# Side-chain replacements at the interface of a minibinder with CymR

The binding site on CymR, an HTH-type transcriptional regulator from Bacillota, poses a mixed chemical problem. Aromatic rings lie among charged and polar side chains on its helices, beside a loop with accessible backbone. A binder has to cover the nonpolar surfaces while finding partners for the polar groups it takes out of water.

Target sequence: MKISTKGRYGLMLMVDLAAGDGKTPTSLKTVAERQSLSEHYLEQLIAPLRNAGLVKSIRGAYGGYILARPKTEITVKDIILTLEGPLTLVDQDVEDGLDELWDRLRQAILSVMESVTLQDLVDMKHRSEGTYMFYI

Starting minibinder, 86 residues: SELRKRLIDEYFDGREAAINARFDRQMQGLRAKVKARRAADGEPDTGESMADLVNSFPDLRAERDRLADEYADAIEKVRRDRKAAQ

Modelled complex:
Amino acid sequence: MKISTKGRYGLMLMVDLAAGDGKTPTSLKTVAERQSLSEHYLEQLIAPLRNAGLVKSIRGAYGGYILARPKTEITVKDIILTLEGPLTLVDQDVEDGLDELWDRLRQAILSVMESVTLQDLVDMKHRSEGTYMFYI
Amino acid sequence: SELRKRLIDEYFDGREAAINARFDRQMQGLRAKVKARRAADGEPDTGESMADLVNSFPDLRAERDRLADEYADAIEKVRRDRKAAQ
Repeated sequence: MKISTKGRYGLMLMVDLAAGDGKTPTSLKTVAERQSLSEHYLEQLIAPLRNAGLVKSIRGAYGGYILARPKTEITVKDIILTLEGPLTLVDQDVEDGLDELWDRLRQAILSVMESVTLQDLVDMKHRSEGTYMFYI
Repeated sequence: SELRKRLIDEYFDGREAAINARFDRQMQGLRAKVKARRAADGEPDTGESMADLVNSFPDLRAERDRLADEYADAIEKVRRDRKAAQ
């Protein structure tokens, strides 16, 4: 099992939005420049996240996107299931007699995803990069 | 080694930029198809996002999704190649 590139870029987008002060909207153009990604591709990621109530748009000259809920309340599960849909470890037509194993593994993965918040991801990113310690 | 890092970054930044530009052109083409279909139906441009507009046209939505997947795969390949060169 692996998380798709779409899911990983969606997490990166959400961390980028969460790393700000939570008050200043961030444009997709700004995120695109930071991440070296197409603004159009980020639009494809942001639309389902907005529809799921994870981000909201702010209109106007200084508009962009902000989180719709506190980053301590948004989980990795919320983001990944929104972008990827249901987690599948094996194809549904596999009949190997091991359904209980695959279900237990799926539930363990979902439990971990539920236990990790967007705030936790921001903190992980800060620890790994050092350069985000500009508050000192 | 600082010069080497800069040359590697410039090379792969160029490859990423080309892939980004290609995807942007593909999305512009898809937007034109959406606008043409909405115009034929007499519907004005309401400022809705491209992602929401194309959902009304299942074949264009499938094209968008295919192009987005191809884009993500291409970018990921460039990023893997960059890591291997470093």

All structures here are modeled, and every effect on binding is a prediction drawn from them, not a measurement. Each mutant is made from the current lead, initially the starting design, and ranked against it. CymR residues are marked as the target's, and all others belong to the binder.

## Positions across the three binder helices

The first mutant combines D24L in helix 1 with R64H in helix 3. D24 hydrogen-bonds to target S38 and rests against target H40, while R64 lies along target Q44 and hydrogen-bonds to it. When the pair is introduced, the complex is predicted to be much weaker. No reliable bound arrangement emerges. Loss of the hydrogen bonds is a plausible cause, but the two effects cannot be separated.

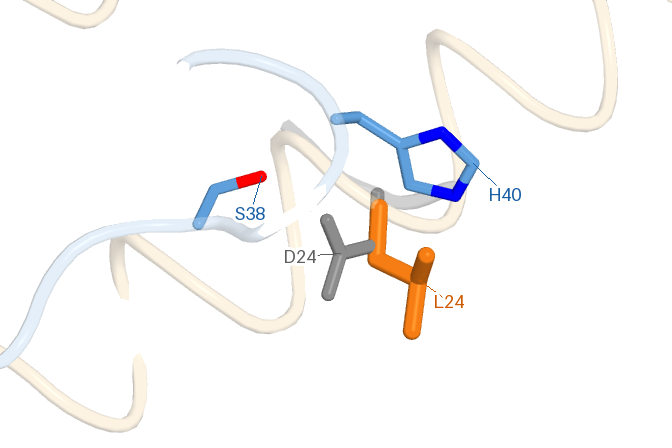
D24L, overlaid on the lead's pose near target S38 and H40, with the old side chain in gray, the new one in orange and target residues in blue. Dashes in these pictures mark polar contacts in a single prediction; the text goes by what most predictions agree on, which may be fewer bonds.

The next mutant pairs F23W in helix 1 with I75K in helix 3. F23 sits against target H40 and Y41, and I75 against target Y9. In this variant, predicted recognition of the target is far poorer than in the current lead. Its placement on CymR is uncertain. The larger ring may not fit, the new charge may be poorly accommodated, or both.

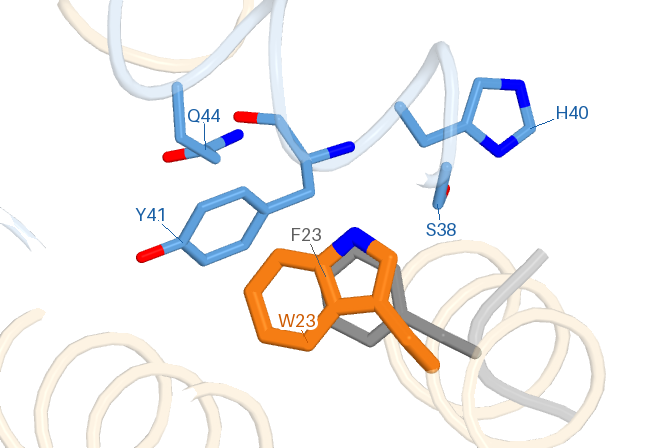
F23W with target S38, H40, Y41 and Q44.

M50P replaces a helix 2 methionine that has no persistent contact with CymR. The computed effect is a much looser hold on the target. The model settles on no clear complex. Proline lacks a backbone amide hydrogen and restricts the chain, so it may distort helix 2 and displace residues that do reach the target.

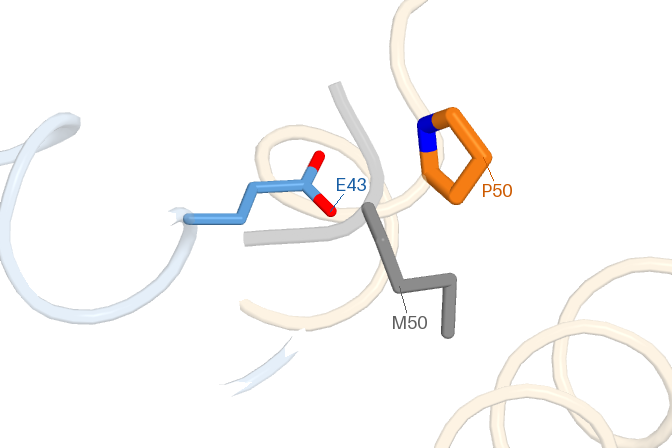
M50P, overlaid on the lead's pose near target E43.

A72E puts glutamate in helix 3, where alanine touches target T5 and Y41. Set against the current lead, this variant is expected to be a far weaker binder. It has no well-defined docking position, probably because a longer, charged side chain fits poorly in the space that held a methyl group.

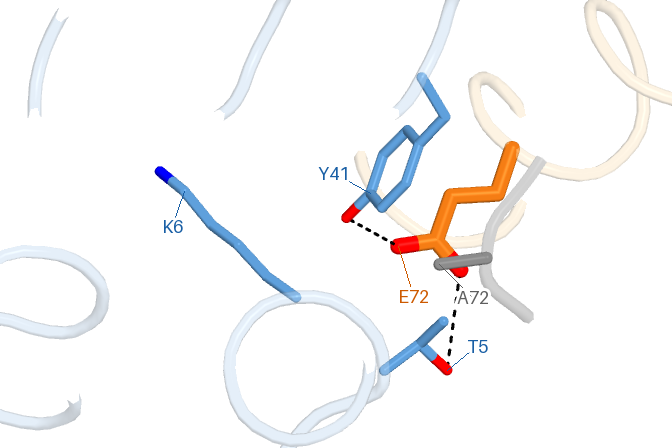
A72E with target T5, K6 and Y41.

## The surface around target Y41 and Q44

A68M lengthens another helix 3 alanine, which contacts target Y41. Predicted binding is enhanced by the replacement, and this mutant becomes the current lead. M68 keeps target Y41 and reaches target Q44. Elsewhere, M27 gains contact with target Q44 and Y71 with target L37, while A72 loses target Y41 and I75 loses target Y9. The flexible, nonpolar chain probably fills space that alanine leaves empty.

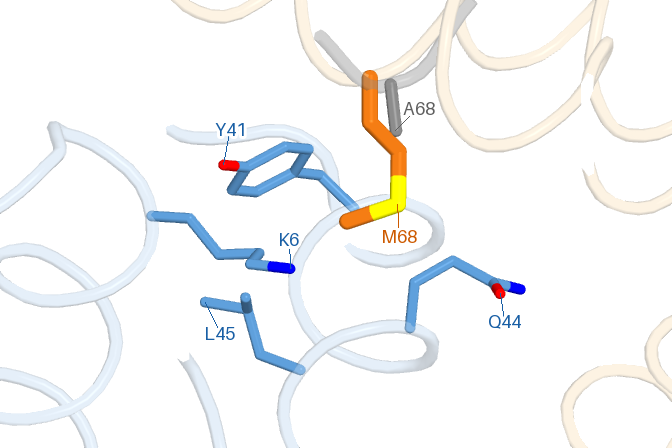
A68M with target K6, Y41, Q44 and L45.

M27Q alters a helix 1 methionine that now lies against target H40 and Q44. The change decreases the binder's predicted affinity. Q27 hydrogen-bonds to target Q44 but gives up the methionine's packing. R64 loses its own bond to that glutamine and Y71 loses target L37, although M68 gains target L45. The new hydrogen bond appears to displace an existing one, leaving little to offset the lost packing.

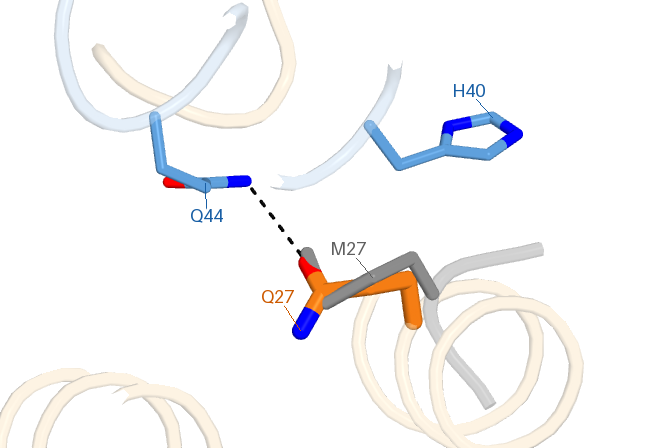
M27Q with target H40 and Q44.

Y71Q removes a helix 3 ring that covers target L37, S38 and Y41 and hydrogen-bonds to the backbone of target S38. With this replacement, the modeled complex is much weaker. Q71 retains only the contact with target Y41, while A72 picks up target Y9. Glutamine can form hydrogen bonds, but it apparently lacks the reach and broad face needed to span the target's loop and helix.

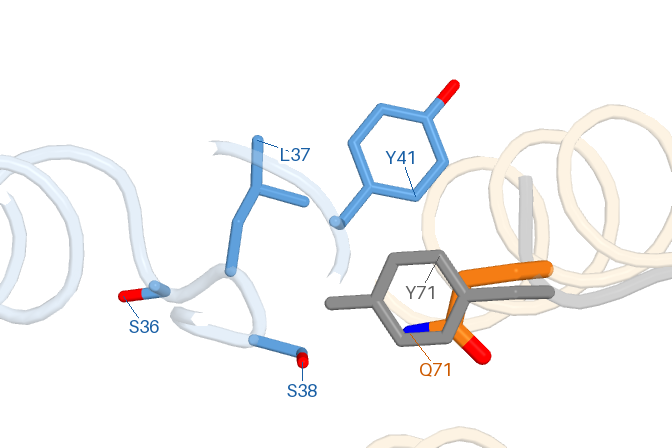
Y71Q with target S36, L37, S38 and Y41.

## Position 64, opposite target Q44

R64E reverses the charge of the arginine that leans on target Q44 and hydrogen-bonds to it. Computed recognition of the target is far poorer than in the current lead. The mutant cannot be placed with confidence. Because the glutamine is neutral, the cause may be glutamate's shorter reach, its inability to donate a hydrogen bond, or a wider electrostatic effect.

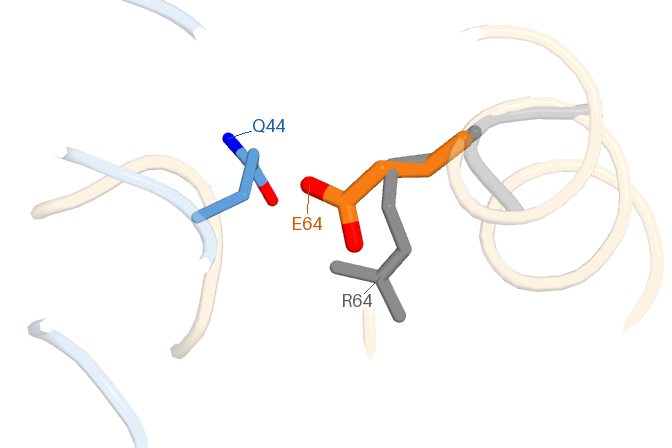
R64E, overlaid on the lead's pose near target Q44.

R64K exchanges the same arginine, with its bond to target Q44, for lysine. The predicted hold on the target is neither tighter nor looser, and the lead keeps R64. K64 reproduces both the packing and the hydrogen bond, which suggests that another long donor can stand in for arginine.

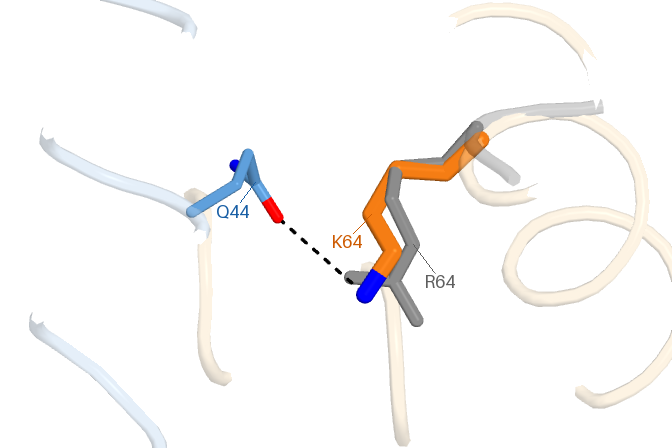
R64K with target Q44.

R64Y offers target Q44 a neutral aromatic partner in place of arginine. Set against the current lead, the variant is predicted to be a roughly equivalent binder, and it is not carried forward. Y64 preserves the hydrogen bond and packing, so a positive charge seems unnecessary here. I75 regains target Y9, while M27 loses target H40 and Q44, and D52 loses its salt bridge to target R50. The contacts alone do not explain why those losses cost so little.

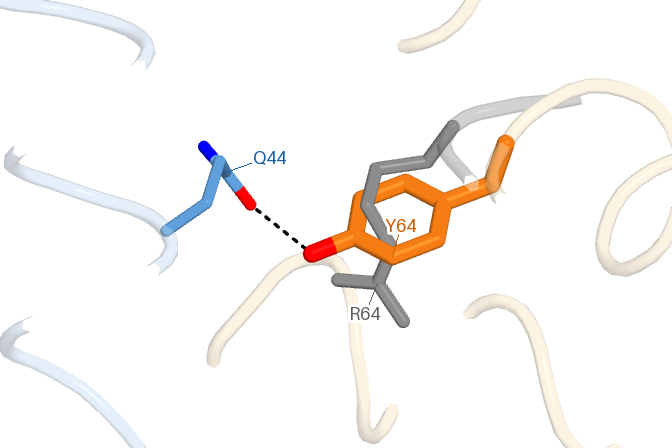
R64Y with target Q44.

## The target's aromatic patch and its flanks

F23H places histidine where phenylalanine meets target H40 and Y41. Modeled binding is greatly diminished by it. No dependable binding geometry is found. The smaller, more polar ring probably covers the target's rings less well and costs more to remove from water.

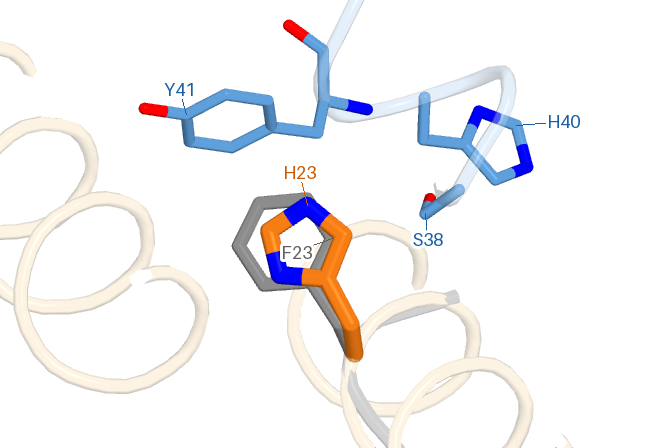
F23H, overlaid on the lead's pose near target S38, H40 and Y41.

A72P replaces an alanine that touches only target T5 in the current lead. The change leaves predicted affinity about the same, so A72 stays. P72 contacts target T5, Y9 and Y41. Its compact, uncharged ring seems to fit where glutamate does not, although strain in the helix may cancel the benefit of the added packing.

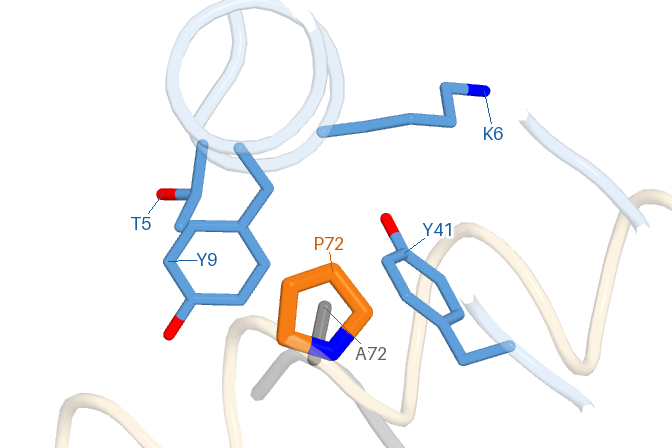
A72P with target T5, K6, Y9 and Y41.

R31Y in helix 1 and R79K in helix 3 come together. In the current lead, R31 forms a salt bridge with target E43, and R79 hydrogen-bonds to the backbone of target Q35 and S36. When both are introduced, the predicted complex is tighter, and the double mutant becomes the lead. The old interactions give way to a hydrogen bond from Y31 to target Q44, while K79 sits near the like charge of target R8. The tyrosine looks chemically the more favorable, but neither replacement is tested alone, so the gain belongs to the pair.

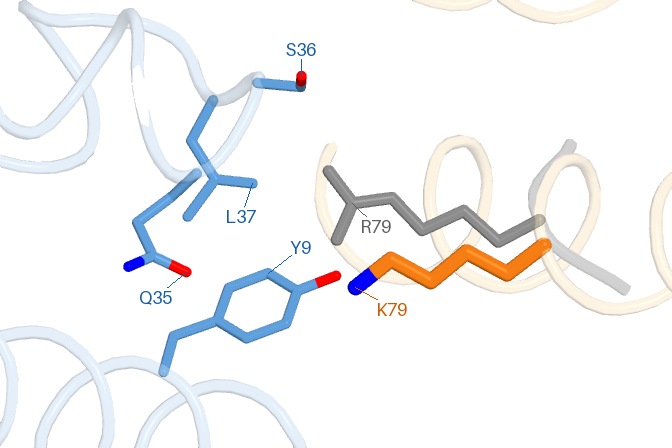
R79K with target Y9, Q35, S36 and L37.

## The contact face of helix 1

F23V shortens a side chain that now contacts target S38, H40 and Y41. In this variant, recognition is expected to be far poorer than in the current lead. The bound position is unresolved. Valine is nonpolar, but it is probably too short to cover the surface beneath the phenyl ring.

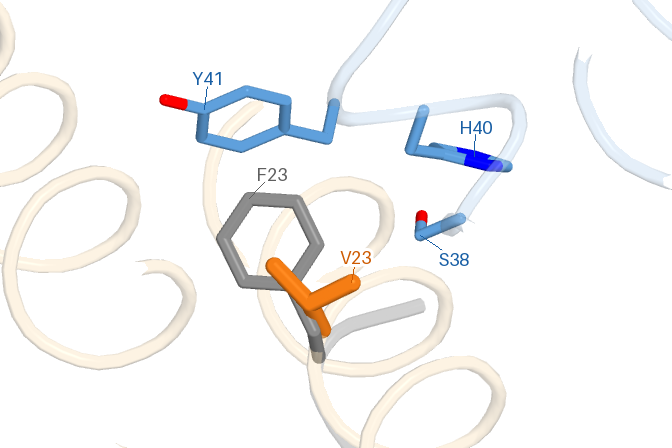
F23V, overlaid on the lead's pose near target S38, H40 and Y41.

M27V puts a branched residue where methionine spans target H40 and Q44. The modeled effect is a much looser hold. V27 only grazes those residues, and A51 loses contact with target Q44, while M68 gains target L45. Together with M27Q, this suggests that the position needs both length and nonpolar character.

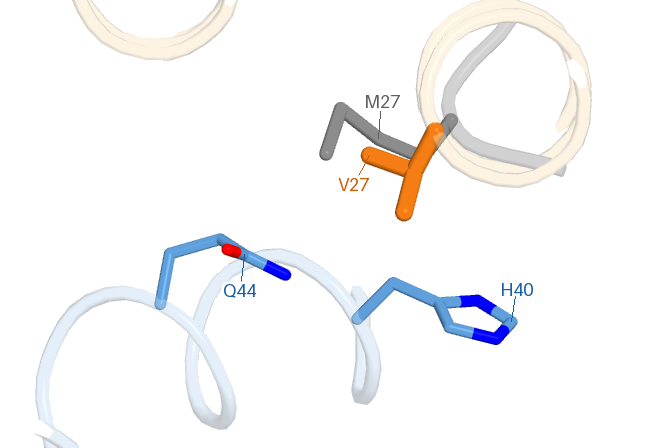
M27V with target H40 and Q44.

F23M substitutes a flexible chain for the ring lying on target S38, H40 and Y41. Compared with the current lead, the mutant is predicted to be a much weaker binder. It yields no convincing complex. Methionine offers more reach than valine, so the result points to a need for phenylalanine's flat, rigid shape as well as its hydrophobicity.

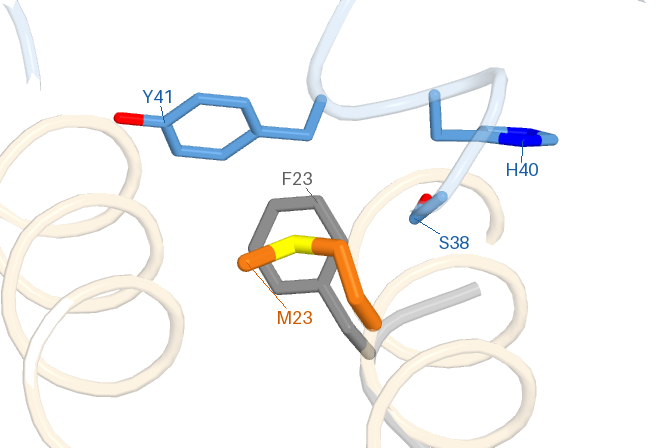
F23M, overlaid on the lead's pose near target S38, H40 and Y41.

E16T replaces a glutamate that makes only glancing contact with target S36. Computed binding is enhanced by it, and the replacement is carried into the lead. T16 settles against target S36. A short, neutral side chain may sit against this loop more readily than a mobile, strongly hydrated carboxylate.

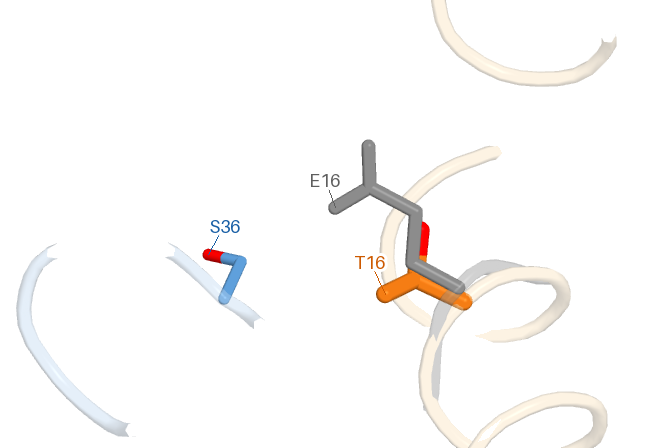
E16T with target S36.

## Helices 2 and 3 against the target's helices

A51L in helix 2 is combined with E76M in helix 3. A51 touches target Q44, while E76 lies against target T5 and Y9, forms a salt bridge with target R8 and hydrogen-bonds to target Y9. Together the changes sharply decrease predicted affinity. L51 spreads over target E43, Q44 and A47, M76 merely rests on target R8, and D52 loses a hydrogen bond to target N51. The lost polar interactions may outweigh the added packing, or leucine may crowd helix 2. This mutant cannot distinguish the two explanations.

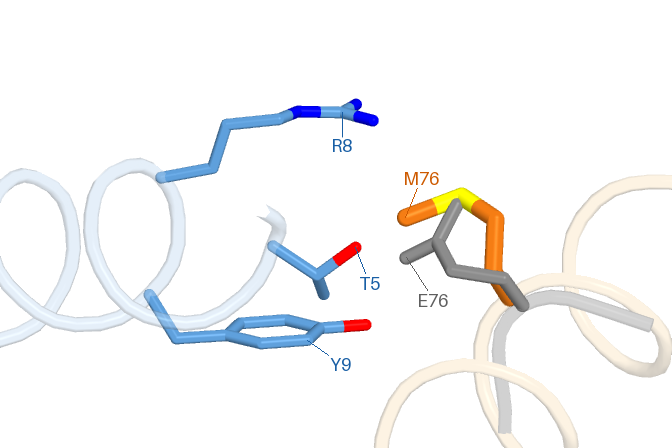
E76M with target T5, R8 and Y9.

## The interface as a whole

The highest-ranked design carries E16T, R31Y, A68M and R79K, and is predicted to bind far better than the starting design.

Final sequence: SELRKRLIDEYFDGRTAAINARFDRQMQGLYAKVKARRAADGEPDTGESMADLVNSFPDLRAERDRLMDEYADAIEKVKRDRKAAQ

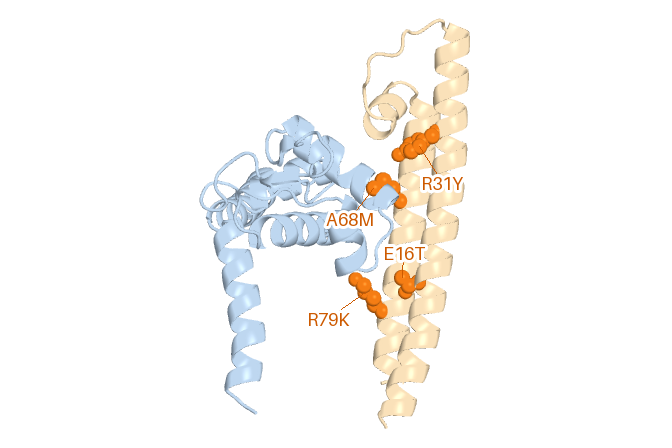
The final complex, with the target in pale blue, the binder in pale orange and the side chains that differ from the start as orange spheres.

The predictions favor a binder that covers target H40, Y41 and Q44 with well-fitted, largely nonpolar side chains. That means phenylalanine at position 23, long flexible methionines at 27 and 68, and a tyrosine at 71 that also reaches the backbone of target S38. Position 64 appears to need a long hydrogen-bond donor for target Q44, with arginine, lysine and tyrosine serving about equally. Compact, uncharged residues suit positions 16 and 72, and Y31 with K79 is favored as a pair.

Around this center, the best model keeps polar links from N20 and D24 to target S38, from D52 to target R50 and N51, and from E76 to target R8 and Y9, although no mutant isolates their contributions. The predictions disfavor glutamate at 64 or 72, proline at 50, a short or polar residue at 27, and loss of the six-membered ring at 23 or 71. They also caution against adding a hydrogen bond or extra packing at the expense of interactions already in place.